Nanobody design against a DUF1508 domain-containing protein

Target, a DUF1508 domain-containing protein from Flavobacteriaceae: MIEVKKDNKNYYSFIVTAKGGNSILQSVSFPSKKELDATLEKLPPLVSKPSVFERKTGHNGKFHFTLKDQNGKTIGTSKEYTSEAGMENGIVNFRNRIAAIDQS

Starting nanobody, numbered sequentially along the chain: QLQLVESGGGLVQAGGSMRLSCAASGTLGNGPVGWHRQAPGKQRELVAKIYATVTKYDDSVKGRFTISRDNTKNTVYLQMNSLKVEDTAVYYCAAVSDDPVVPLYWGQGTQVTVSS

In silico complex, binder last:
Amino acid sequence: MIEVKKDNKNYYSFIVTAKGGNSILQSVSFPSKKELDATLEKLPPLVSKPSVFERKTGHNGKFHFTLKDQNGKTIGTSKEYTSEAGMENGIVNFRNRIAAIDQS
Amino acid sequence: QLQLVESGGGLVQAGGSMRLSCAASGTLGNGPVGWHRQAPGKQRELVAKIYATVTKYDDSVKGRFTISRDNTKNTVYLQMNSLKVEDTAVYYCAAVSDDPVVPLYWGQGTQVTVSS
Repeated sequence: MIEVKKDNKNYYSFIVTAKGGNSILQSVSFPSKKELDATLEKLPPLVSKPSVFERKTGHNGKFHFTLKDQNGKTIGTSKEYTSEAGMENGIVNFRNRIAAIDQS
Repeated sequence: QLQLVESGGGLVQAGGSMRLSCAASGTLGNGPVGWHRQAPGKQRELVAKIYATVTKYDDSVKGRFTISRDNTKNTVYLQMNSLKVEDTAVYYCAAVSDDPVVPLYWGQGTQVTVSS
């Protein structure tokens, strides 16, 4: 599921959630609905490309990934994982969640 | 298990308006929902889709049809204006399952007939 939030400064963001509502990825803030919507529209073709996922290890020993657009700009950041295998499964789950948009 | 029920179809004269409703037994939230139609002797075609805050339309209905959702009623709407005889079809809603193994749920359909 994709949830859209608007803050009190009229900035927009989205959250991609797993079954049960747990966050997979939190987007950056967008200054308008138009920019948020344009980003959402390009997600399904974008996530088919492996290069858009950047894998990171924090100083705390935990793992996360970031989603990049075709220009390398960050679209969003995942939750933290305790293992690389968990993070890789998170990428698979994220990709599958986004691909389902085209099936409706 | 998600169940979808369409309503609001019927007979309308060309140039008229009609609103279809797709009520869900489970929470749709901001999940993807599509309206499709199947005219006699034709394949089912996507008419309009809504996911999160994004809406998309087939070119044949742009400017005439509007998809919207009301999460307080767990319902997605298709407002159809300036109806043409060519819009005559059975209209179906489809929603994407939260489970990637079971990708779609469909309603039973509602008949829309546009007379000249």

All structures and binding effects here are computed predictions, and none comes from an experiment.

Trial 1. The change is L104P in CDR3, where the leucine rests against target Q103 and S104. Predicted binding is stronger, and this variant becomes the current lead. Proline keeps only the contact with target Q103, but binder A94 now reaches target S104, and binder V96 reaches target Q103. The compact ring may let these neighbours settle closer to the target's C-terminal end.

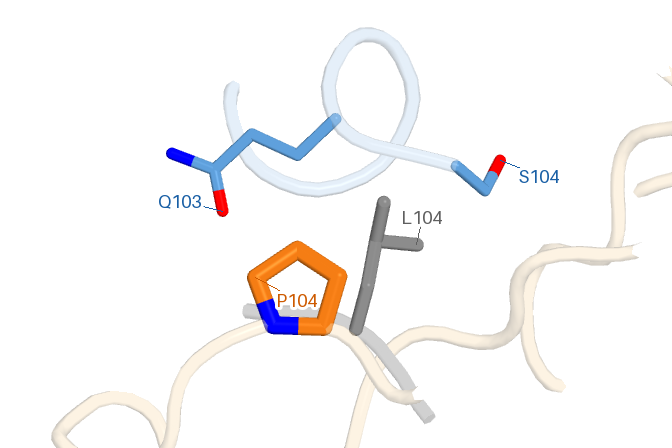
L104P beside target Q103 and S104, with the old side chain in gray, the new one in orange and target residues in blue. These views use one predicted model apiece and draw its polar contacts as dashes; some don't hold up in repeat predictions, and the text doesn't count them.

Trial 2. T53V and K56Y both alter CDR2. The threonine lies against target V4 and K33 and hydrogen-bonds to target D37, while the lysine only grazes target E41. The variant is a much poorer predicted binder and is dropped. It has no reliable placement on the target. Valine is about the size of threonine but lacks its hydroxyl, so losing the hydrogen bond is a plausible cause, though K56Y may contribute.

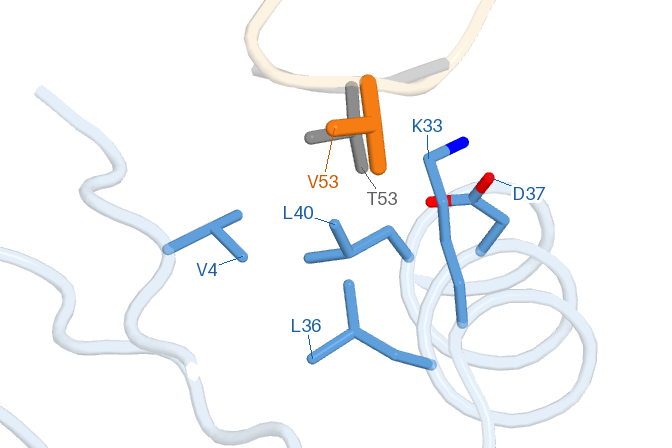
T53V laid onto the earlier design's pose, with target V4, K33, L36, D37 and L40.

Trial 3. P104Y replaces the CDR3 proline that contacts target Q103. This is predicted to weaken binding greatly, so proline stays. No dependable bound arrangement emerges. The aromatic side chain may be too bulky for the space by the target's C-terminus, or the loop may rely on proline's restricted backbone.

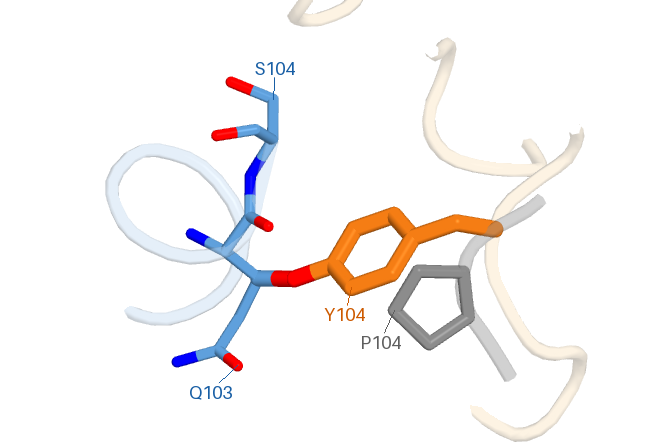
P104Y with target Q103 and S104.

Trial 4. V33H in CDR1 is paired with K49I in CDR2. The valine makes marginal contact with target S104, and the lysine hydrogen-bonds to the backbone of target I101. Predicted binding is far weaker, and the current lead stands. The variant's position on the target is uncertain. An isoleucine side chain cannot donate the lysine's hydrogen bond, and histidine may fit poorly in place of valine; either could be responsible.

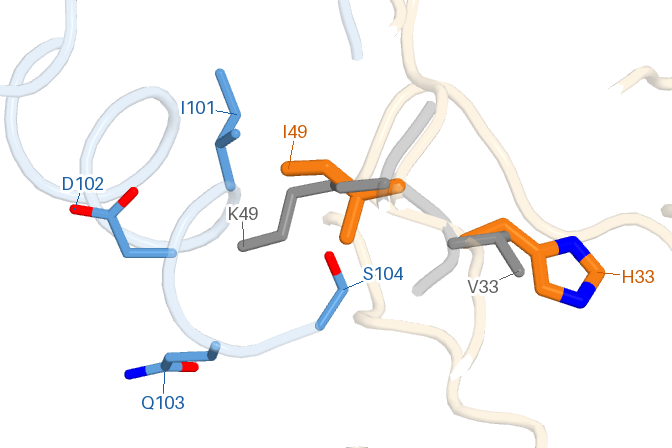
K49I and V33H laid onto the earlier design's pose, with target I101, D102, Q103 and S104.

Trial 5. T53V in CDR2 now comes with D99N in CDR3. The threonine contacts target V4, K33 and D37, and the aspartate forms a salt bridge with target K19. The pair is predicted to be very damaging and is not kept. New contacts cannot be assigned with confidence. Both changes roughly preserve shape, which suggests that the missing hydroxyl, the missing charge or both account for the loss.

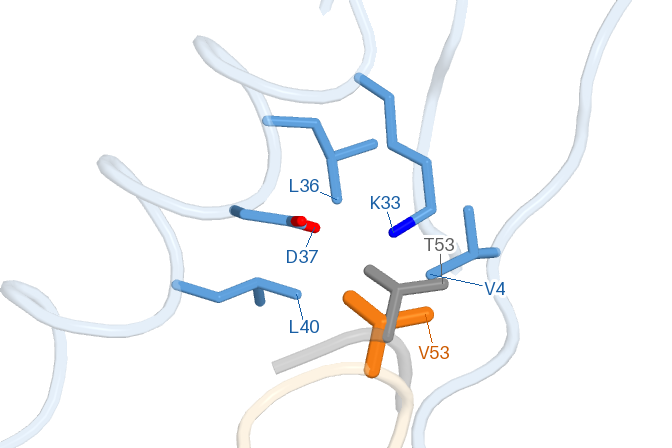
T53V among target V4, K33, L36, D37 and L40.

Trial 6. T53P replaces the CDR2 threonine that hydrogen-bonds to target D37. Alongside it, D98N replaces a CDR3 aspartate that holds target R97 through a salt bridge and a backbone hydrogen bond. The result is a far poorer predicted binder, and both changes are discarded. No convincing complex is modelled. Proline removes the hydroxyl and may distort CDR2, while asparagine cannot form the salt bridge, but their effects cannot be separated.

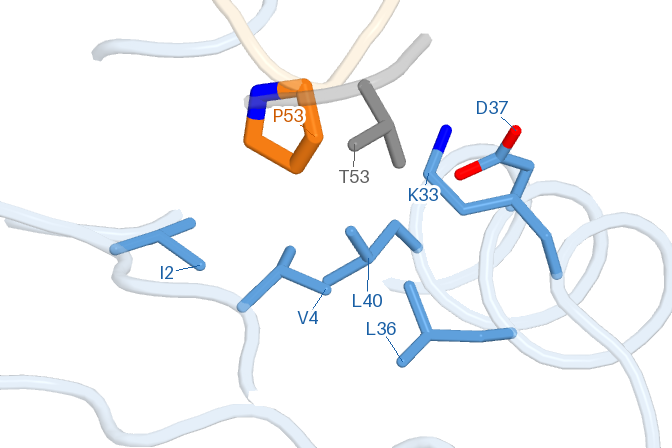
T53P with target I2, V4, K33, L36, D37 and L40.

Trial 7. P100D and P103R exchange two CDR3 prolines for charged residues. Binder P100 just brushes target R97, and binder P103 has no consistent partner on the target. Together the changes are predicted to be advantageous, and both enter the current lead. Neither new residue makes a steady target contact, although binder P32 in CDR1 gains contacts with target M1, A100 and S104. The benefit may come indirectly from an altered loop shape, but the contacts do not settle this.

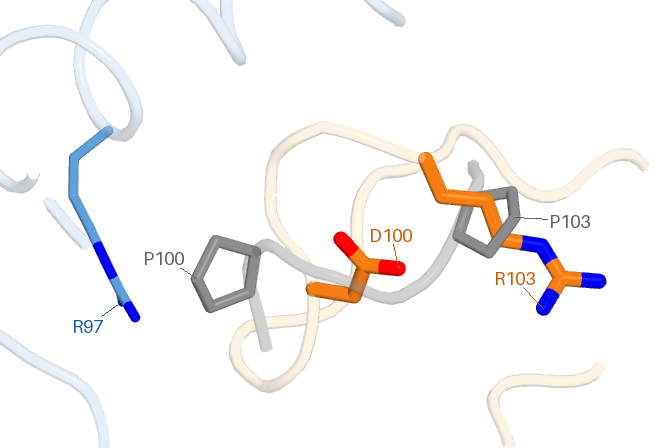
P100D and P103R, shown with target R97.

Trial 8. N30H in CDR1 accompanies Y51F in CDR2. The asparagine lightly touches target I2 and E3, and the tyrosine sits against target L40 and I101. Binding is predicted to be much weaker, so neither change is retained. The variant cannot be placed reliably. Phenylalanine keeps the ring, and the tyrosine has no identified hydrogen bond to the target, so the contacts leave the loss unexplained. It could stem from either change.

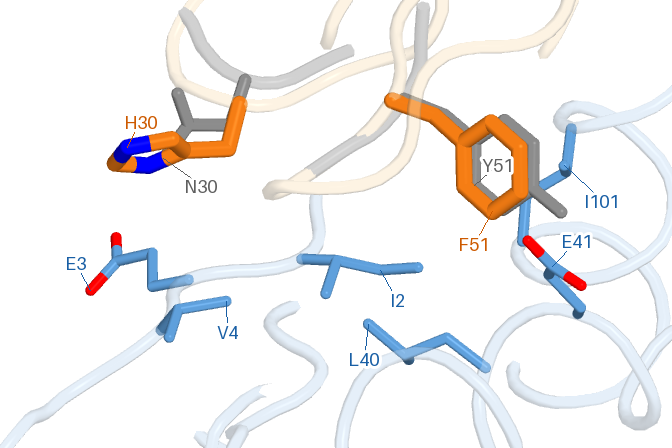
Y51F and N30H with target I2, E3, V4, L40, E41 and I101.

Trial 9. V101I and V102P alter adjacent CDR3 valines. The first contacts target N96 and R97, the second only target N96. This variant is a better predicted binder and takes over as the current lead. Binder I101 has no steady target contact, whereas binder P102 lies across target N96, R97 and A100. Target R97 also gains a backbone hydrogen bond from binder D99 and a salt bridge with binder D100. Binder P104 regains contact with target Q103, while binder P32 loses the contacts it acquired in trial 7. The pair probably reshapes CDR3 so that its acidic stretch meets the arginine more effectively.

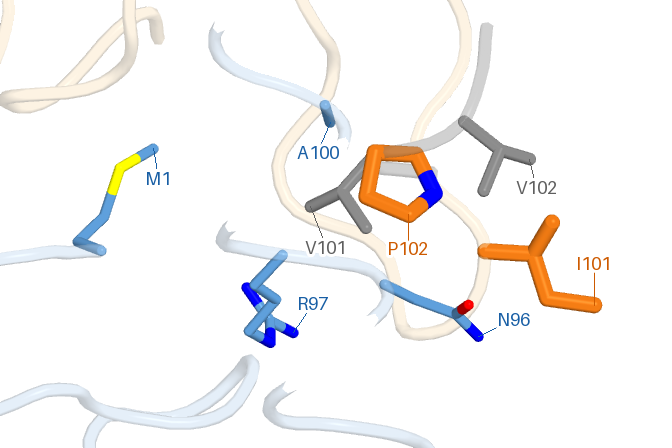
V102P and V101I with target M1, N96, R97 and A100.

Trial 10. V96R and D98E both lengthen CDR3 side chains. The valine nestles against target A100, Q103 and S104, and the aspartate touches target M1 and pairs with target R97. The changes are predicted to weaken binding sharply and are set aside. The bound position is unresolved. A long, charged arginine may not fit the valine's space, and glutamate may misalign the salt bridge.

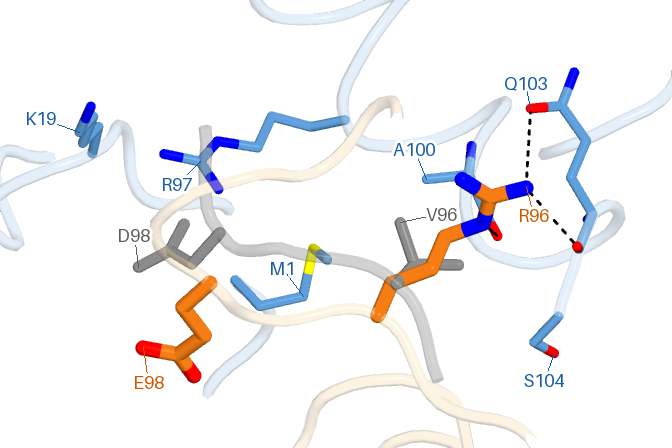
V96R and D98E with target M1, K19, R97, A100, Q103 and S104.

Trial 11. V54I in CDR2 is combined with D98E in CDR3. The valine contacts target D37, L40 and E41, and the aspartate meets target M1 and R97. Predicted binding is weaker, leaving the current lead in place. Isoleucine keeps the valine's partners, and binder K56 gains contact with target E41. Binder E98 still touches target M1, but the salt bridges from binder positions 98 and 100 to target R97 disappear, and binder Y51 loses target L40. The larger side chains seem to disturb both patches.

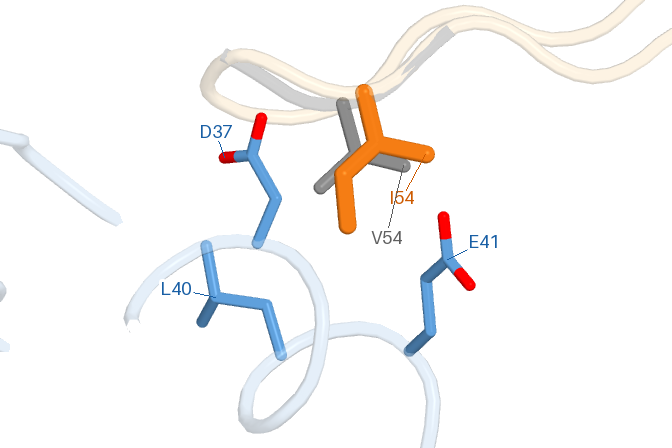
V54I with target D37, L40 and E41.

Trial 12. V54I, facing target D37, L40 and E41, is next paired with D99F. This CDR3 aspartate makes a salt bridge with target K19 and a backbone hydrogen bond to target R97. The combination is predicted to be damaging and is not carried forward. Isoleucine again keeps the valine's contacts, while phenylalanine retains only the backbone bond. As in trial 11, binder Y51 loses target L40 and binder D100 loses its salt bridge. The repetition suggests that V54I shifts the fit, though removing the charge at binder position 99 may also matter.

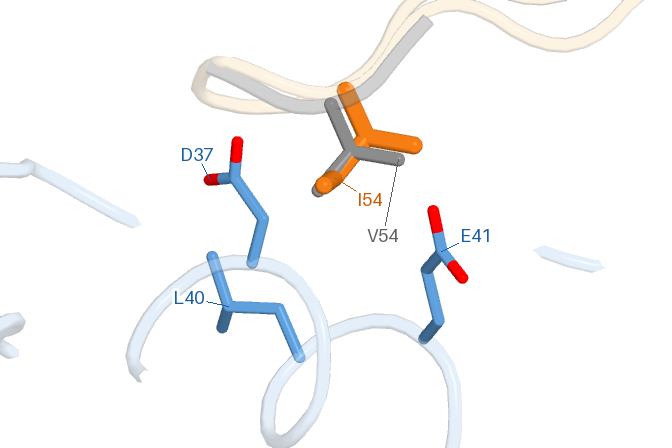
V54I beside target D37, L40 and E41.

Trial 13. A52V enlarges a CDR2 alanine that touches target I2. The variant is a poorer predicted binder, so alanine remains. Valine reaches target I2, V4 and L40, binder K56 meets target E41, and binder D98 hydrogen-bonds to the backbone of target M1. These added contacts do not explain the decline. One possibility is that the branched side chain crowds the site or strains the loop.

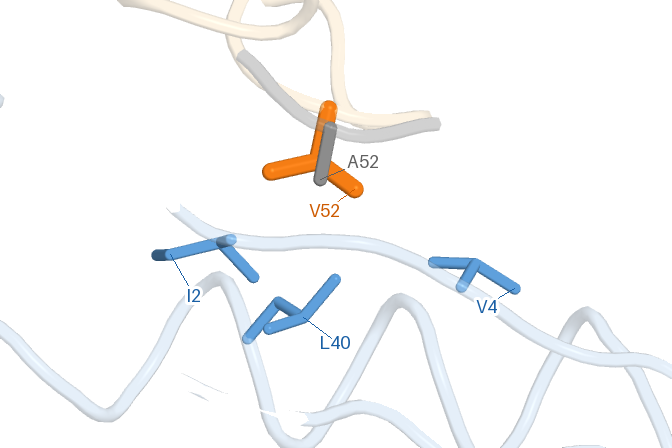
A52V with target I2, V4 and L40.

Trial 14. V96I adds a carbon to the CDR3 valine lying against target A100, Q103 and S104. The change is predicted to be tolerated, with binding about the same, and the current lead keeps valine. Isoleucine contacts the same residues, so there appears to be room for it. Binder D100 loses its salt bridge with target R97, suggesting that this bridge is dispensable and does not alone explain trials 11 and 12.

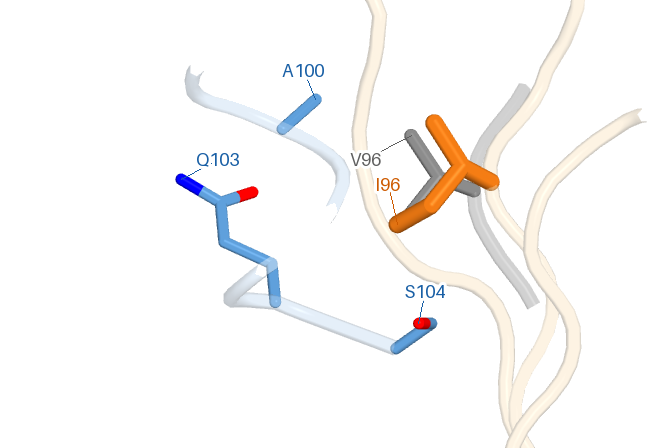
V96I with target A100, Q103 and S104.

Trial 15. K56R in CDR2 comes with P104F in CDR3. The lysine has no steady target contact in the current lead, and the proline touches target Q103. Predicted binding is much weaker, and neither change is adopted. Arginine skims target D102, and binder K49 gains a hydrogen bond to that residue's backbone. Phenylalanine keeps target Q103, but binder A94 and V96 lose the contacts gained in trial 1. Together with P104Y, this suggests that a large ring holds its neighbours off the target, although K56R is not tested alone.

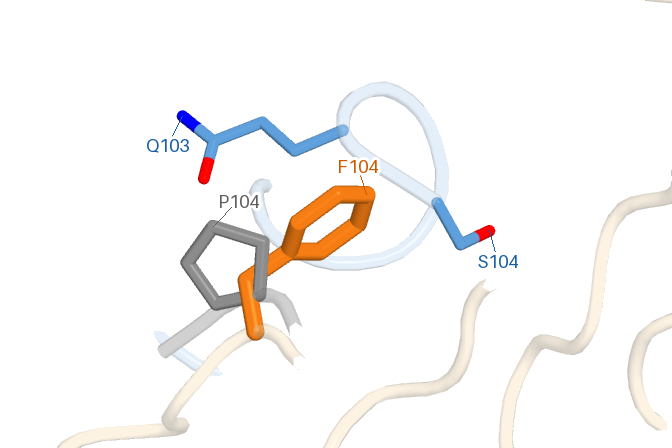
P104F with target Q103 and S104.

Trial 16. Y51L replaces the CDR2 tyrosine resting on target L40 and I101, and P104N replaces the CDR3 proline beside target Q103. The pair is predicted to be severely damaging and is dropped. Leucine contacts target I2 and I101, while asparagine only grazes target Q103 and S104. Binder P32 gains target M1, but binder A52 loses target I2, and binder T53 loses target V4 and its hydrogen bond to target D37. The tyrosine may help seat CDR2, though losing the proline could also contribute.

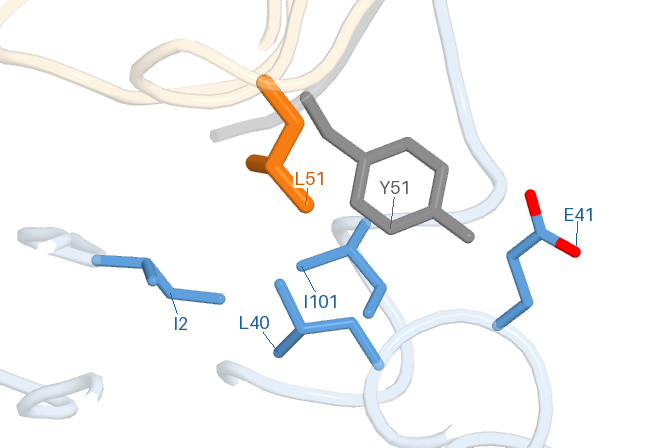
Y51L with target I2, L40, E41 and I101.

The best design overall comes from trial 9 and carries P100D, V101I, V102P, P103R and L104P, all in CDR3. Its predicted binding is far stronger than that of the starting nanobody, and its interface is modelled with moderate confidence.

Final sequence: QLQLVESGGGLVQAGGSMRLSCAASGTLGNGPVGWHRQAPGKQRELVAKIYATVTKYDDSVKGRFTISRDNTKNTVYLQMNSLKVEDTAVYYCAAVSDDDIPRPYWGQGTQVTVSS

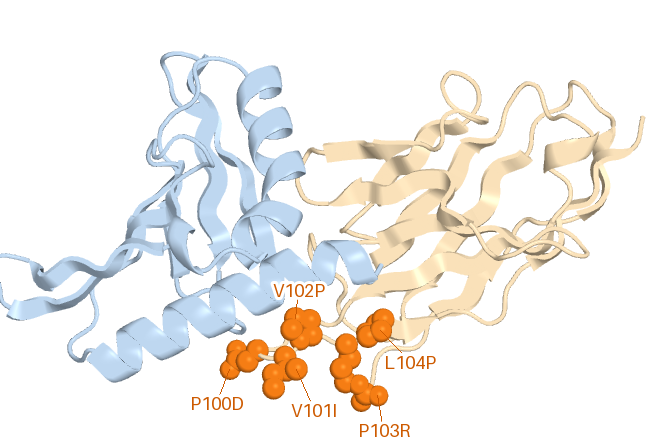
The final complex, with the target in pale blue, the binder in pale orange and side chains that differ from the start as orange spheres.

Against this target, the predictions favor a CDR3 with acidic side chains, especially binder D98 and D99, facing target R97 and K19. They favor compact nonpolar residues along the target's last helix and C-terminus: alanine at binder position 94, valine or isoleucine at 96, and proline at 102 and 104. Of the retained changes, only L104P shows its predicted benefit in isolation; the others arrive in pairs.

In CDR2, the favored arrangement has a small binder A52 against target I2, binder Y51 and V54 over target L40, and a hydroxyl on binder T53 for target D37. Binder K49 and framework H36 supply hydrogen bonds to the target backbone at I101 and S104, respectively, and binder P32 rests on target I101.

The clearest things to avoid are an aromatic ring at binder position 104 and valine at 52, even though the latter adds contacts. With less certainty about the individual causes, the predictions also disfavor combinations that replace binder K49, Y51, T53, D98 or D99, enlarge binder V54, or put arginine at binder position 96.